Q: An asparagine sits midway along a helix in this site, with strands running alongside. Whose surface is it?

A: It belongs to a TonB family protein from Rhodobacterales, and the binder is a nanobody. The structures here, like every change in binding, are computed and not measured.

Q: These are the sequences, each numbered straight along its chain, without an antibody scheme.

Target: SASAGRAAARYPQAVNRHLSRLRRPSARFDGAAVIAFTVGPGGGLAALGVARSSGSAEFDGLALEHLRRAVPFPDPPPGAQLSYSVTVRGR

Starting nanobody: EVQLVESGGGLVQTGDSLRLSCAASGSSSGFDAMAWFRQAPGKQRELVARVTNGGLELYADFAKVRFTISRDTAKQTVYLQMSSLRPEDTAVYYCAVDLRNPLYWGQGTQVTVSS

Computed backbone of the complex, before any changes:
């Protein structure tokens, strides 16, 4: 339906907002990891991995845990993009 | 009210780079987020990248390596640096801004990548 199409088009906004509201990892690290993830049914994580390492295995692990703590994501509407990458920064 | 002016599109060859720009106006307090979407013929409009006022960058899976979003908050301008362009990247690229909920859209700029 038209409302379902509009909801799907706005889903990235909901994902981005959801992630921005979480408390950031407590790490004093001058760097960033890029984490790839796929949102699954009911807002779970169907996939999670490091797309670009920060150069620190410890910080990469913290970044992965940050994404795991985001579960559940907003429930994706039909037709929404489900796979994303996000930059997780220290500091 | 809200006005978005995209620029930087054009015809390029496979492997080329392009930098898209979008200047936004109509909000003295700025925008909650700025984004790029694209739409190829016969396909749905899809997110390319989005950045929040706090700096959180979100990328579509196809863009995570080859494209970089950035913003100049003082100029209310968002950029998309596109590298290693492929024919599959051919689309109209739309700037979008988020102000309190609704997305506001630009008119779009055509990017055509020839082989």
């Amino acid at each position: 339906s038209a409302s379902a199409g509009r909801a799907a088009a706005r889903y990235p906004q909901a994902v981005n907002r959801h992630l921005s509201r979480l408390r950031r990892p407590s790490a004093r690290f001058d760097g960033a990891a890029v984490i790839a993830f796929t949102v699954g049914p009911g807002g779970g994580l169907a996939a999670l991995g490091v797309a670009r390492s920060s150069g620190s295995a410890e910080f990469d692990g913290l970044a992965l845990e940050h994404l795991r703590r985001a579960v559940p994501f907003p429930d994706p509407p039909p037709g929404a993009q489900l796979s994303y990458s996000v930059t997780v920064r220290g500091r | 009210e809200v006005q978005l002016v995209e620029s930087g599109g054009g015809l390029v060859q496979t492997g080329d780079s392009l930098r898209l720009s979008c200047a936004a106006s109509g909000s003295s307090s700025g925008f909650d987020a700025m984004a790029w979407f694209r739409q190829a013929p016969g396909k749905q409009r899809e997110l390319v990248a989005r950045v929040t006022n706090g700096g959180l960058e979100l990328y579509a899976d196809f863009a995570k390596v080859r494209f970089t979003i950035s913003r100049d908050t003082a100029k209310q301008t968002v950029y998309l640096q596109m590298s290693s362009l492929r024919p599959e990247d051919t689309a109209v690229y739309y700037c979008a801004v988020d102000l309190r909920n609704p997305l506001y859209w630009g008119q779009g700029t055509q990017v055509t990548v020839s082989s």

How do they meet?

A: The nanobody's CDR2 runs beside the target strand carrying Ser85 and Thr87 and reaches the helix around that asparagine, Asn16. CDR3 meets the helix's Arg10, Gln13 and Arg17. Edits are always to the nanobody, and each design is compared with the template, the best one so far.

Q: In CDR2, Glu57 and Tyr59 form backbone hydrogen bonds with the target's Thr87 and Ser85, and Glu57 makes a salt bridge to its Arg89. How do Glu57→Gln and Tyr59→Arg together affect binding?

A: Very negatively, most likely. The pair yields no reliable model of the complex. It may disturb the strand pairing, but neither edit can be singled out.

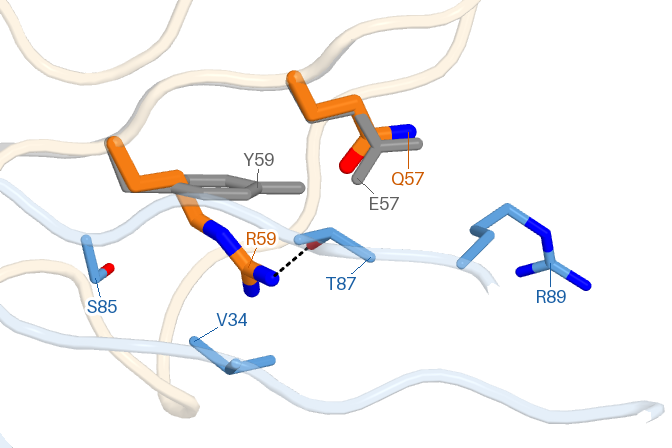
Glu57→Gln and Tyr59→Arg near the target's Ser85, Thr87 and Arg89, with old side chains gray, new ones orange and target residues blue. Dashes in these pictures mark polar contacts in a single prediction; some don't hold up in repeat predictions, and the text doesn't count them.

Q: Gly55 in CDR2 only grazes the target's Arg89. Is Gly55→Lys predicted to improve on the template?

A: No, it is a long step backward, with no dependable binding position. The loop may need glycine's flexibility, or the new positive charge may sit badly near Arg89.

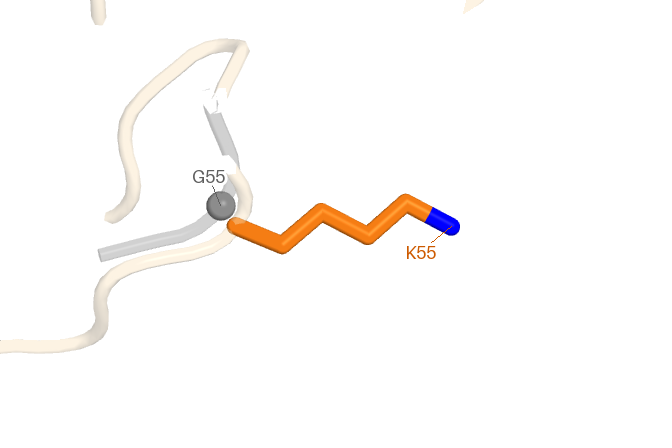
Gly55→Lys laid onto the earlier design's pose, with no target residue close enough to draw.

Q: Leu58 in CDR2 nestles among the target's Pro12, Val15, Asn16, Phe37 and Tyr84, while Leu103 in CDR3 brushes its Gln13. Are Leu58→Val and Leu103→Met beneficial together?

A: No, they are predicted to be strongly detrimental, and the nanobody's placement becomes uncertain. Shortening the well-enclosed Leu58 is the likelier cause, though this design cannot separate the edits.

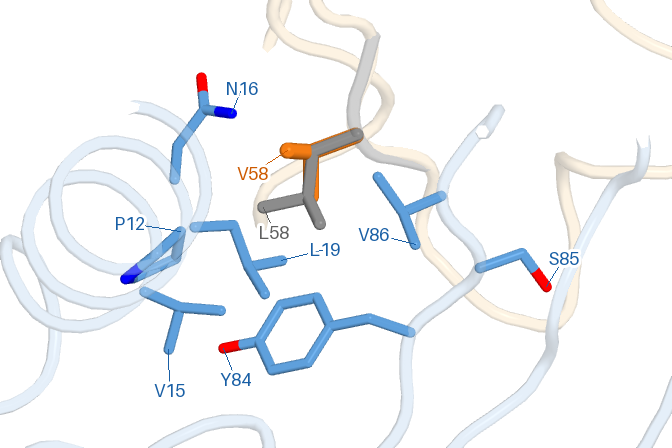
Leu58→Val laid onto the earlier design's pose, near the target's Pro12, Val15, Asn16 and Tyr84.

Q: Arg50 in CDR2 lies against the target's Gln13 and Asn16, hydrogen bonding to the latter. If the template acquires Arg50→Ser, which way does binding move?

A: Upward, most likely. Serine keeps a hydrogen bond to Asn16 with far less bulk, which may let the helix sit more comfortably. This design becomes the template.

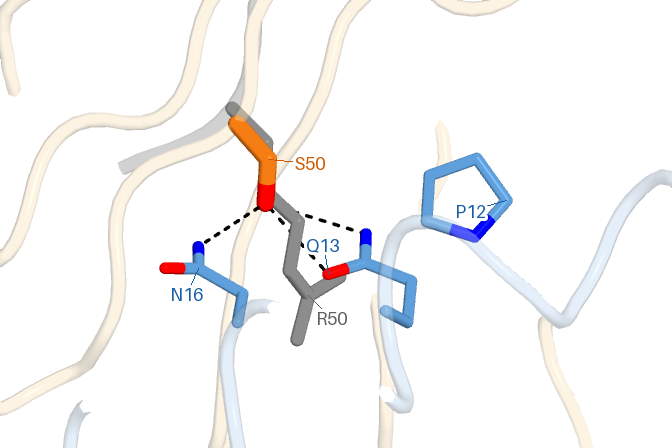
Arg50→Ser beside the target's Pro12, Gln13 and Asn16.

Q: Ser50 now bonds to the target's Asn16, and Pro102 in CDR3 has no lasting contact. Do Ser50→Arg and Pro102→Leu enhance affinity?

A: No, predicted affinity is greatly diminished. Arginine resumes its old contacts, and Leu102 just skims the target's Arg10. Undoing the serine probably explains some of the loss, while the leucine's share is unknown.

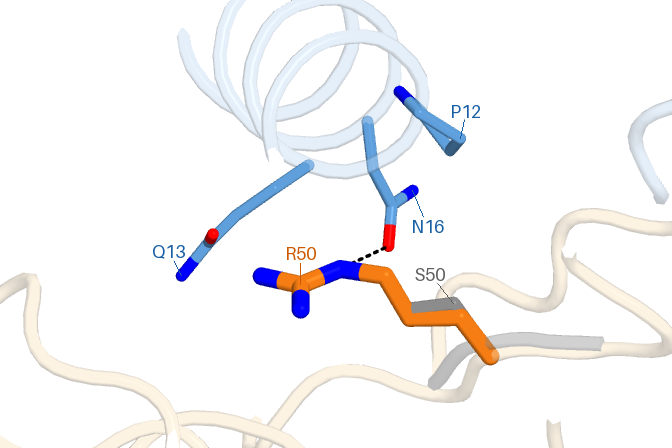
Ser50→Arg beside the target's Pro12, Gln13 and Asn16.

Q: The template's Leu58 rests against the target's Val15, Asn16, Phe37 and Tyr84, and Arg100 in CDR3 has no regular partner. What is the impact of Leu58→Gly with Arg100→Lys?

A: Sharply negative, most likely, with no trustworthy complex emerging. Glycine would leave a largely hydrophobic pocket empty, a plausible cause, although the lysine could contribute.

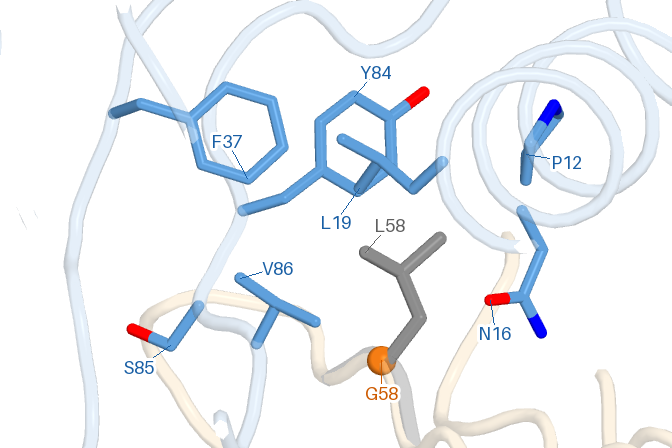
Leu58→Gly laid onto the earlier design's pose, near the target's Asn16, Leu19, Phe37 and Tyr84.

Q: With Leu58 in that same pocket, is Leu58→Val alone an improvement?

A: No, it is a large predicted setback, and again the nanobody finds no convincing position. This edit suffices to do the damage. Valine is hydrophobic too, but shorter and branched near the backbone, so the pocket seems to need leucine's reach and shape.

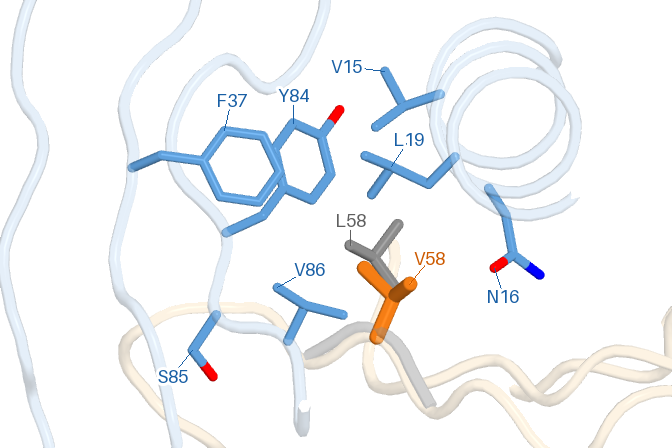
Leu58→Val among the target's Val15, Asn16, Phe37 and Tyr84.

Q: Asp98 in CDR3 forms a salt bridge with the target's Arg17. Can Asp98→Trp be regarded as beneficial?

A: No, it is modelled as detrimental. Tryptophan leans on the target's Gln13, which apparently does not make up for the lost charge pair.

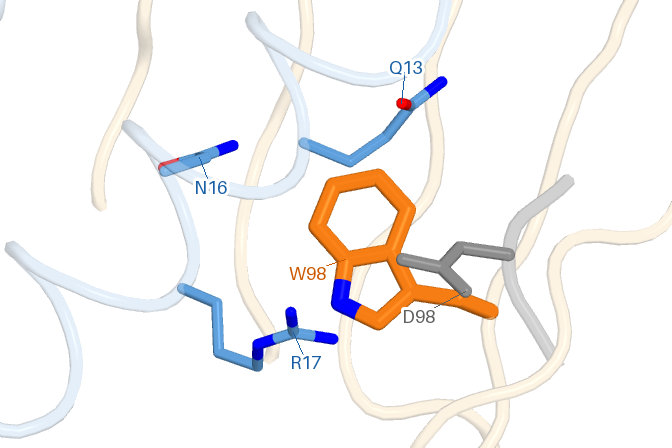
Asp98→Trp near the target's Gln13, Asn16 and Arg17.

Q: In the template, neither Asn101 nor Pro102 in CDR3 holds a steady contact. Where would Asn101→His and Pro102→Glu take binding?

A: Upward, by the prediction. His101 settles against the target's Arg17, and Glu102 forms a salt bridge with its Arg10. An acid suits this arginine-rich helix, but either edit could supply the gain. Both enter the template.

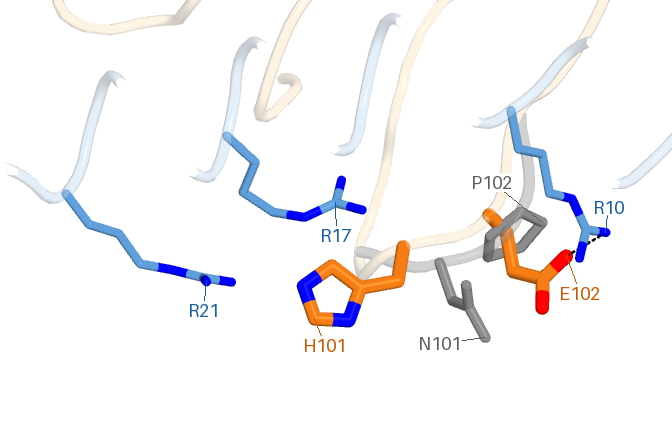
Asn101→His and Pro102→Glu near the target's Arg10, Arg17 and Arg21.

Q: Leu56 in CDR2 touches the target's Leu19, Ser20 and Val86. Does Leu56→Ile show enhanced affinity?

A: No, predicted affinity is comparable. Isoleucine keeps only the Ser20 contact, while the nanobody's Ser50 gains a backbone hydrogen bond to the target's Asn16. This spot seems less particular about shape than position 58. The template keeps leucine.

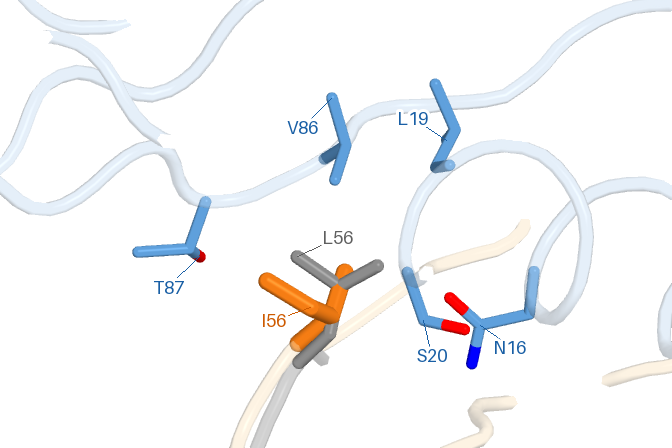
Leu56→Ile near the target's Leu19, Ser20 and Val86.

Q: His101 lies along the target's Arg17. How would you describe the impact of His101→Leu?

A: Negligible, most likely. Leucine covers Arg17 too, and the nanobody's framework Asp61 picks up a contact with the target's Ser83. Simple surface contact may be all this position supplies. Histidine stays.

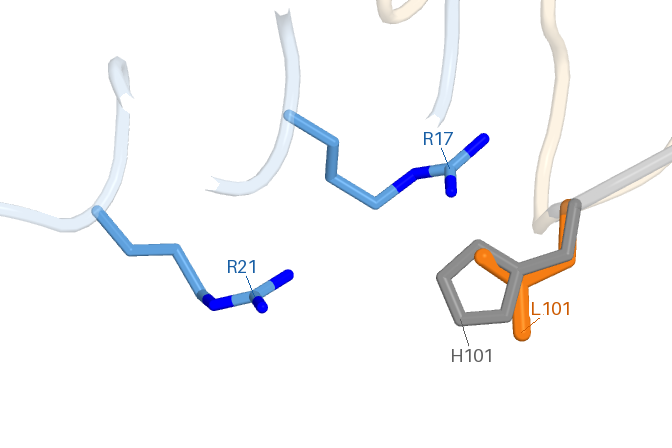
His101→Leu near the target's Arg17 and Arg21.

Q: Asp98 still pairs with the target's Arg17. Is Asp98→Pro expected to improve on the template?

A: No, it is a major step backward, leaving the complex poorly defined. Proline removes the charge, as tryptophan does, and also constrains the backbone, which may distort CDR3 and explain the heavier loss.

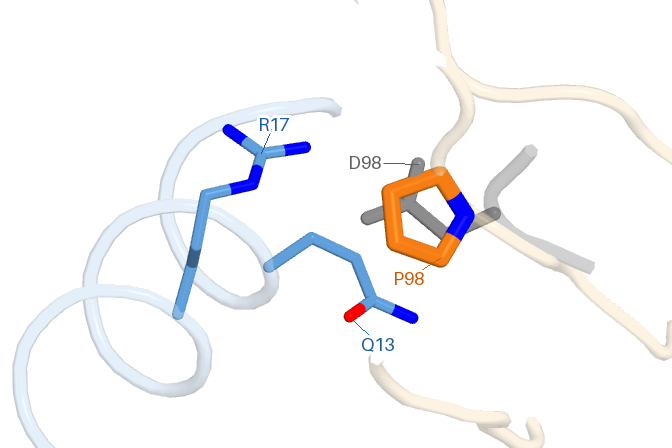
Asp98→Pro near the target's Gln13 and Arg17.

Q: In the current template, Ser50 hydrogen bonds to both Gln13 and Asn16 of the target. Is Ser50→Gly beneficial?

A: No, it is predicted to be detrimental. Glycine scarcely reaches Asn16, and the interface shifts. The nanobody's Ala33 and Met34 now meet Asn16, and its own Phe37 meets the target's Pro12. Meanwhile its Glu46, Thr52 and Leu56 lose the target's Gln81, Asn16 and Leu19, respectively. Smallness alone seems insufficient without serine's hydroxyl.

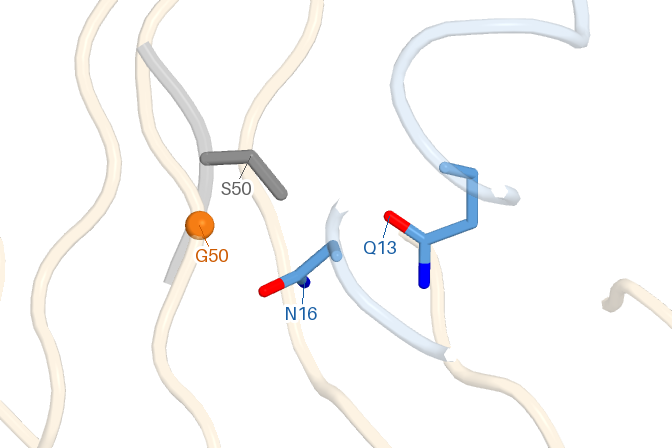
Ser50→Gly beside the target's Gln13 and Asn16.

Q: Ser50 has those same hydrogen bonds, and Leu103 now rests on the target's Arg10 and Gln13. With Ser50→Phe and Leu103→Phe, which way does binding go?

A: Steeply downward, most likely. Phe50 presses on the target's Pro12, Gln13 and Asn16 without hydrogen bonding, and Phe103 keeps only Gln13. The nanobody gains contacts at the target's Ser83 and Val86 but loses some at Gln81, Asn16 and Ser20. The rings may push it out of position, though their effects cannot be separated.

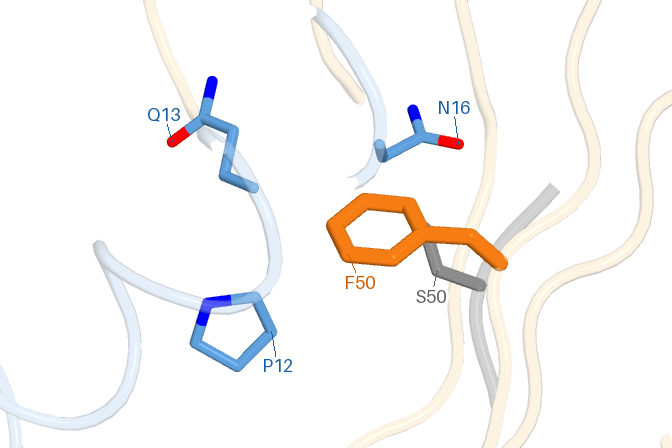
Ser50→Phe beside the target's Pro12, Gln13 and Asn16.

Q: Val51 in CDR2 has only a glancing contact with the target's Asn16. Does Val51→Ser enhance affinity?

A: No, computed affinity is much diminished. Serine is just as peripheral, and the nanobody's Glu46 loses the target's Gln81, which explains little. Perhaps valine supports CDR2 from within the nanobody's core.

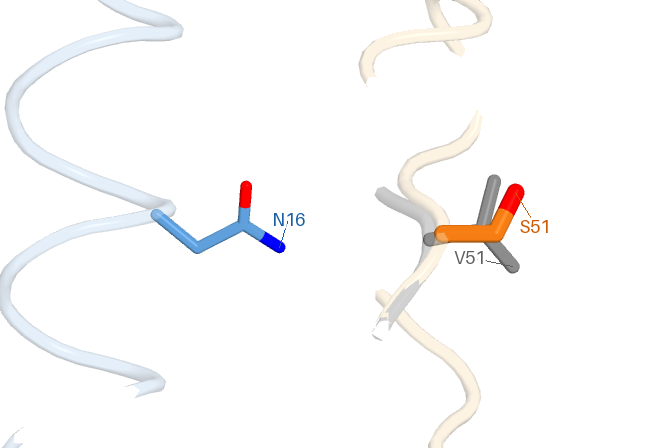
Val51→Ser near the target's Asn16.

Q: Glu57 and Tyr59 pair through their backbones with the target's Thr87 and Ser85, and Glu57 bridges to its Arg89. What is the impact of Glu57→Lys with Tyr59→Phe?

A: Negligible, most likely, so the template stands. Both backbone bonds survive, while the salt bridge and the nanobody's Glu46 contact with the target's Gln81 disappear. The bridge thus looks dispensable, unless phenylalanine compensates for it.

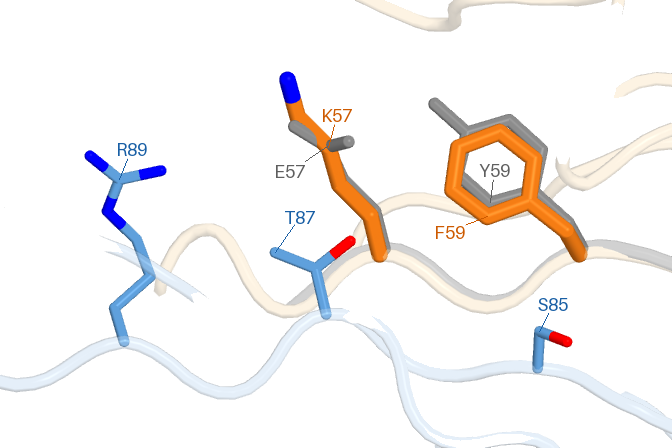
Glu57→Lys and Tyr59→Phe near the target's Ser85, Thr87 and Arg89.

Q: Starting again from Glu57, bonded to the target's Thr87 and Arg89, is Glu57→Asp an improvement?

A: No, it is predicted to be far worse. Yet aspartate keeps both the backbone bond and the salt bridge. The nanobody's Thr52 gains a hydrogen bond to the target's Ser20, and its Glu46 loses Gln81. These contacts do not account for the drop. Aspartate's poor fit to strand conformations is one possibility.

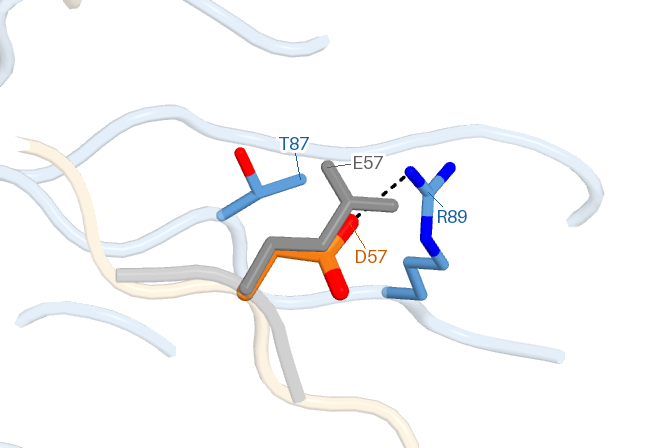
Glu57→Asp near the target's Thr87 and Arg89.

Q: Which design comes out best overall?

A: The one carrying Arg50→Ser, Asn101→His and Pro102→Glu. It is predicted to bind far better than the start, with a confidently modelled interface.

Its sequence is: EVQLVESGGGLVQTGDSLRLSCAASGSSSGFDAMAWFRQAPGKQRELVASVTNGGLELYADFAKVRFTISRDTAKQTVYLQMSSLRPEDTAVYYCAVDLRHELYWGQGTQVTVSS

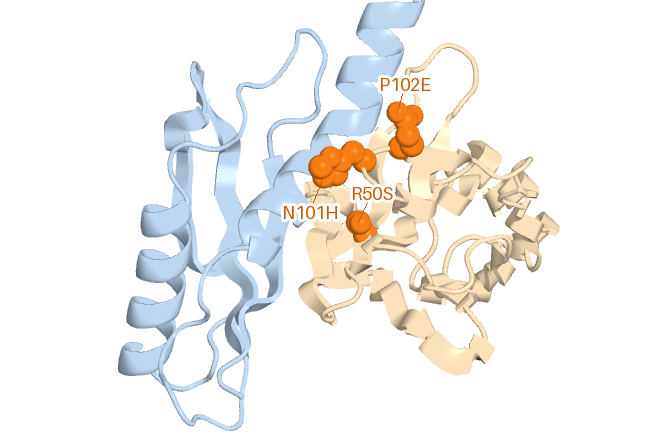
The whole final complex, with the target pale blue, the nanobody pale orange and side chains that differ from the start as orange spheres.

Q: What does this target want from a binder?

A: The predictions favor leucine at nanobody position 58, filling the pocket of the target's Val15, Asn16, Phe37 and Tyr84. Position 50 does best with a small hydrogen-bonding side chain, serine, facing the target's Gln13 and Asn16. Positions 57 and 59 pair by backbone with the target strand, and accept either glutamate with tyrosine or lysine with phenylalanine. Position 56 takes leucine or isoleucine.

In CDR3, they favor aspartate at 98 for the target's Arg17, with histidine or leucine at 101 against the same residue. Glutamate at 102, opposite the target's Arg10, belongs to the best design, though its separate worth is untested.

They argue against shortening Leu58, bulk or glycine at 50, aspartate at 57, and tryptophan or proline at 98. They also favor keeping the nanobody's Val51 and Gly55, whose replacement is costly even though both have little contact with the target.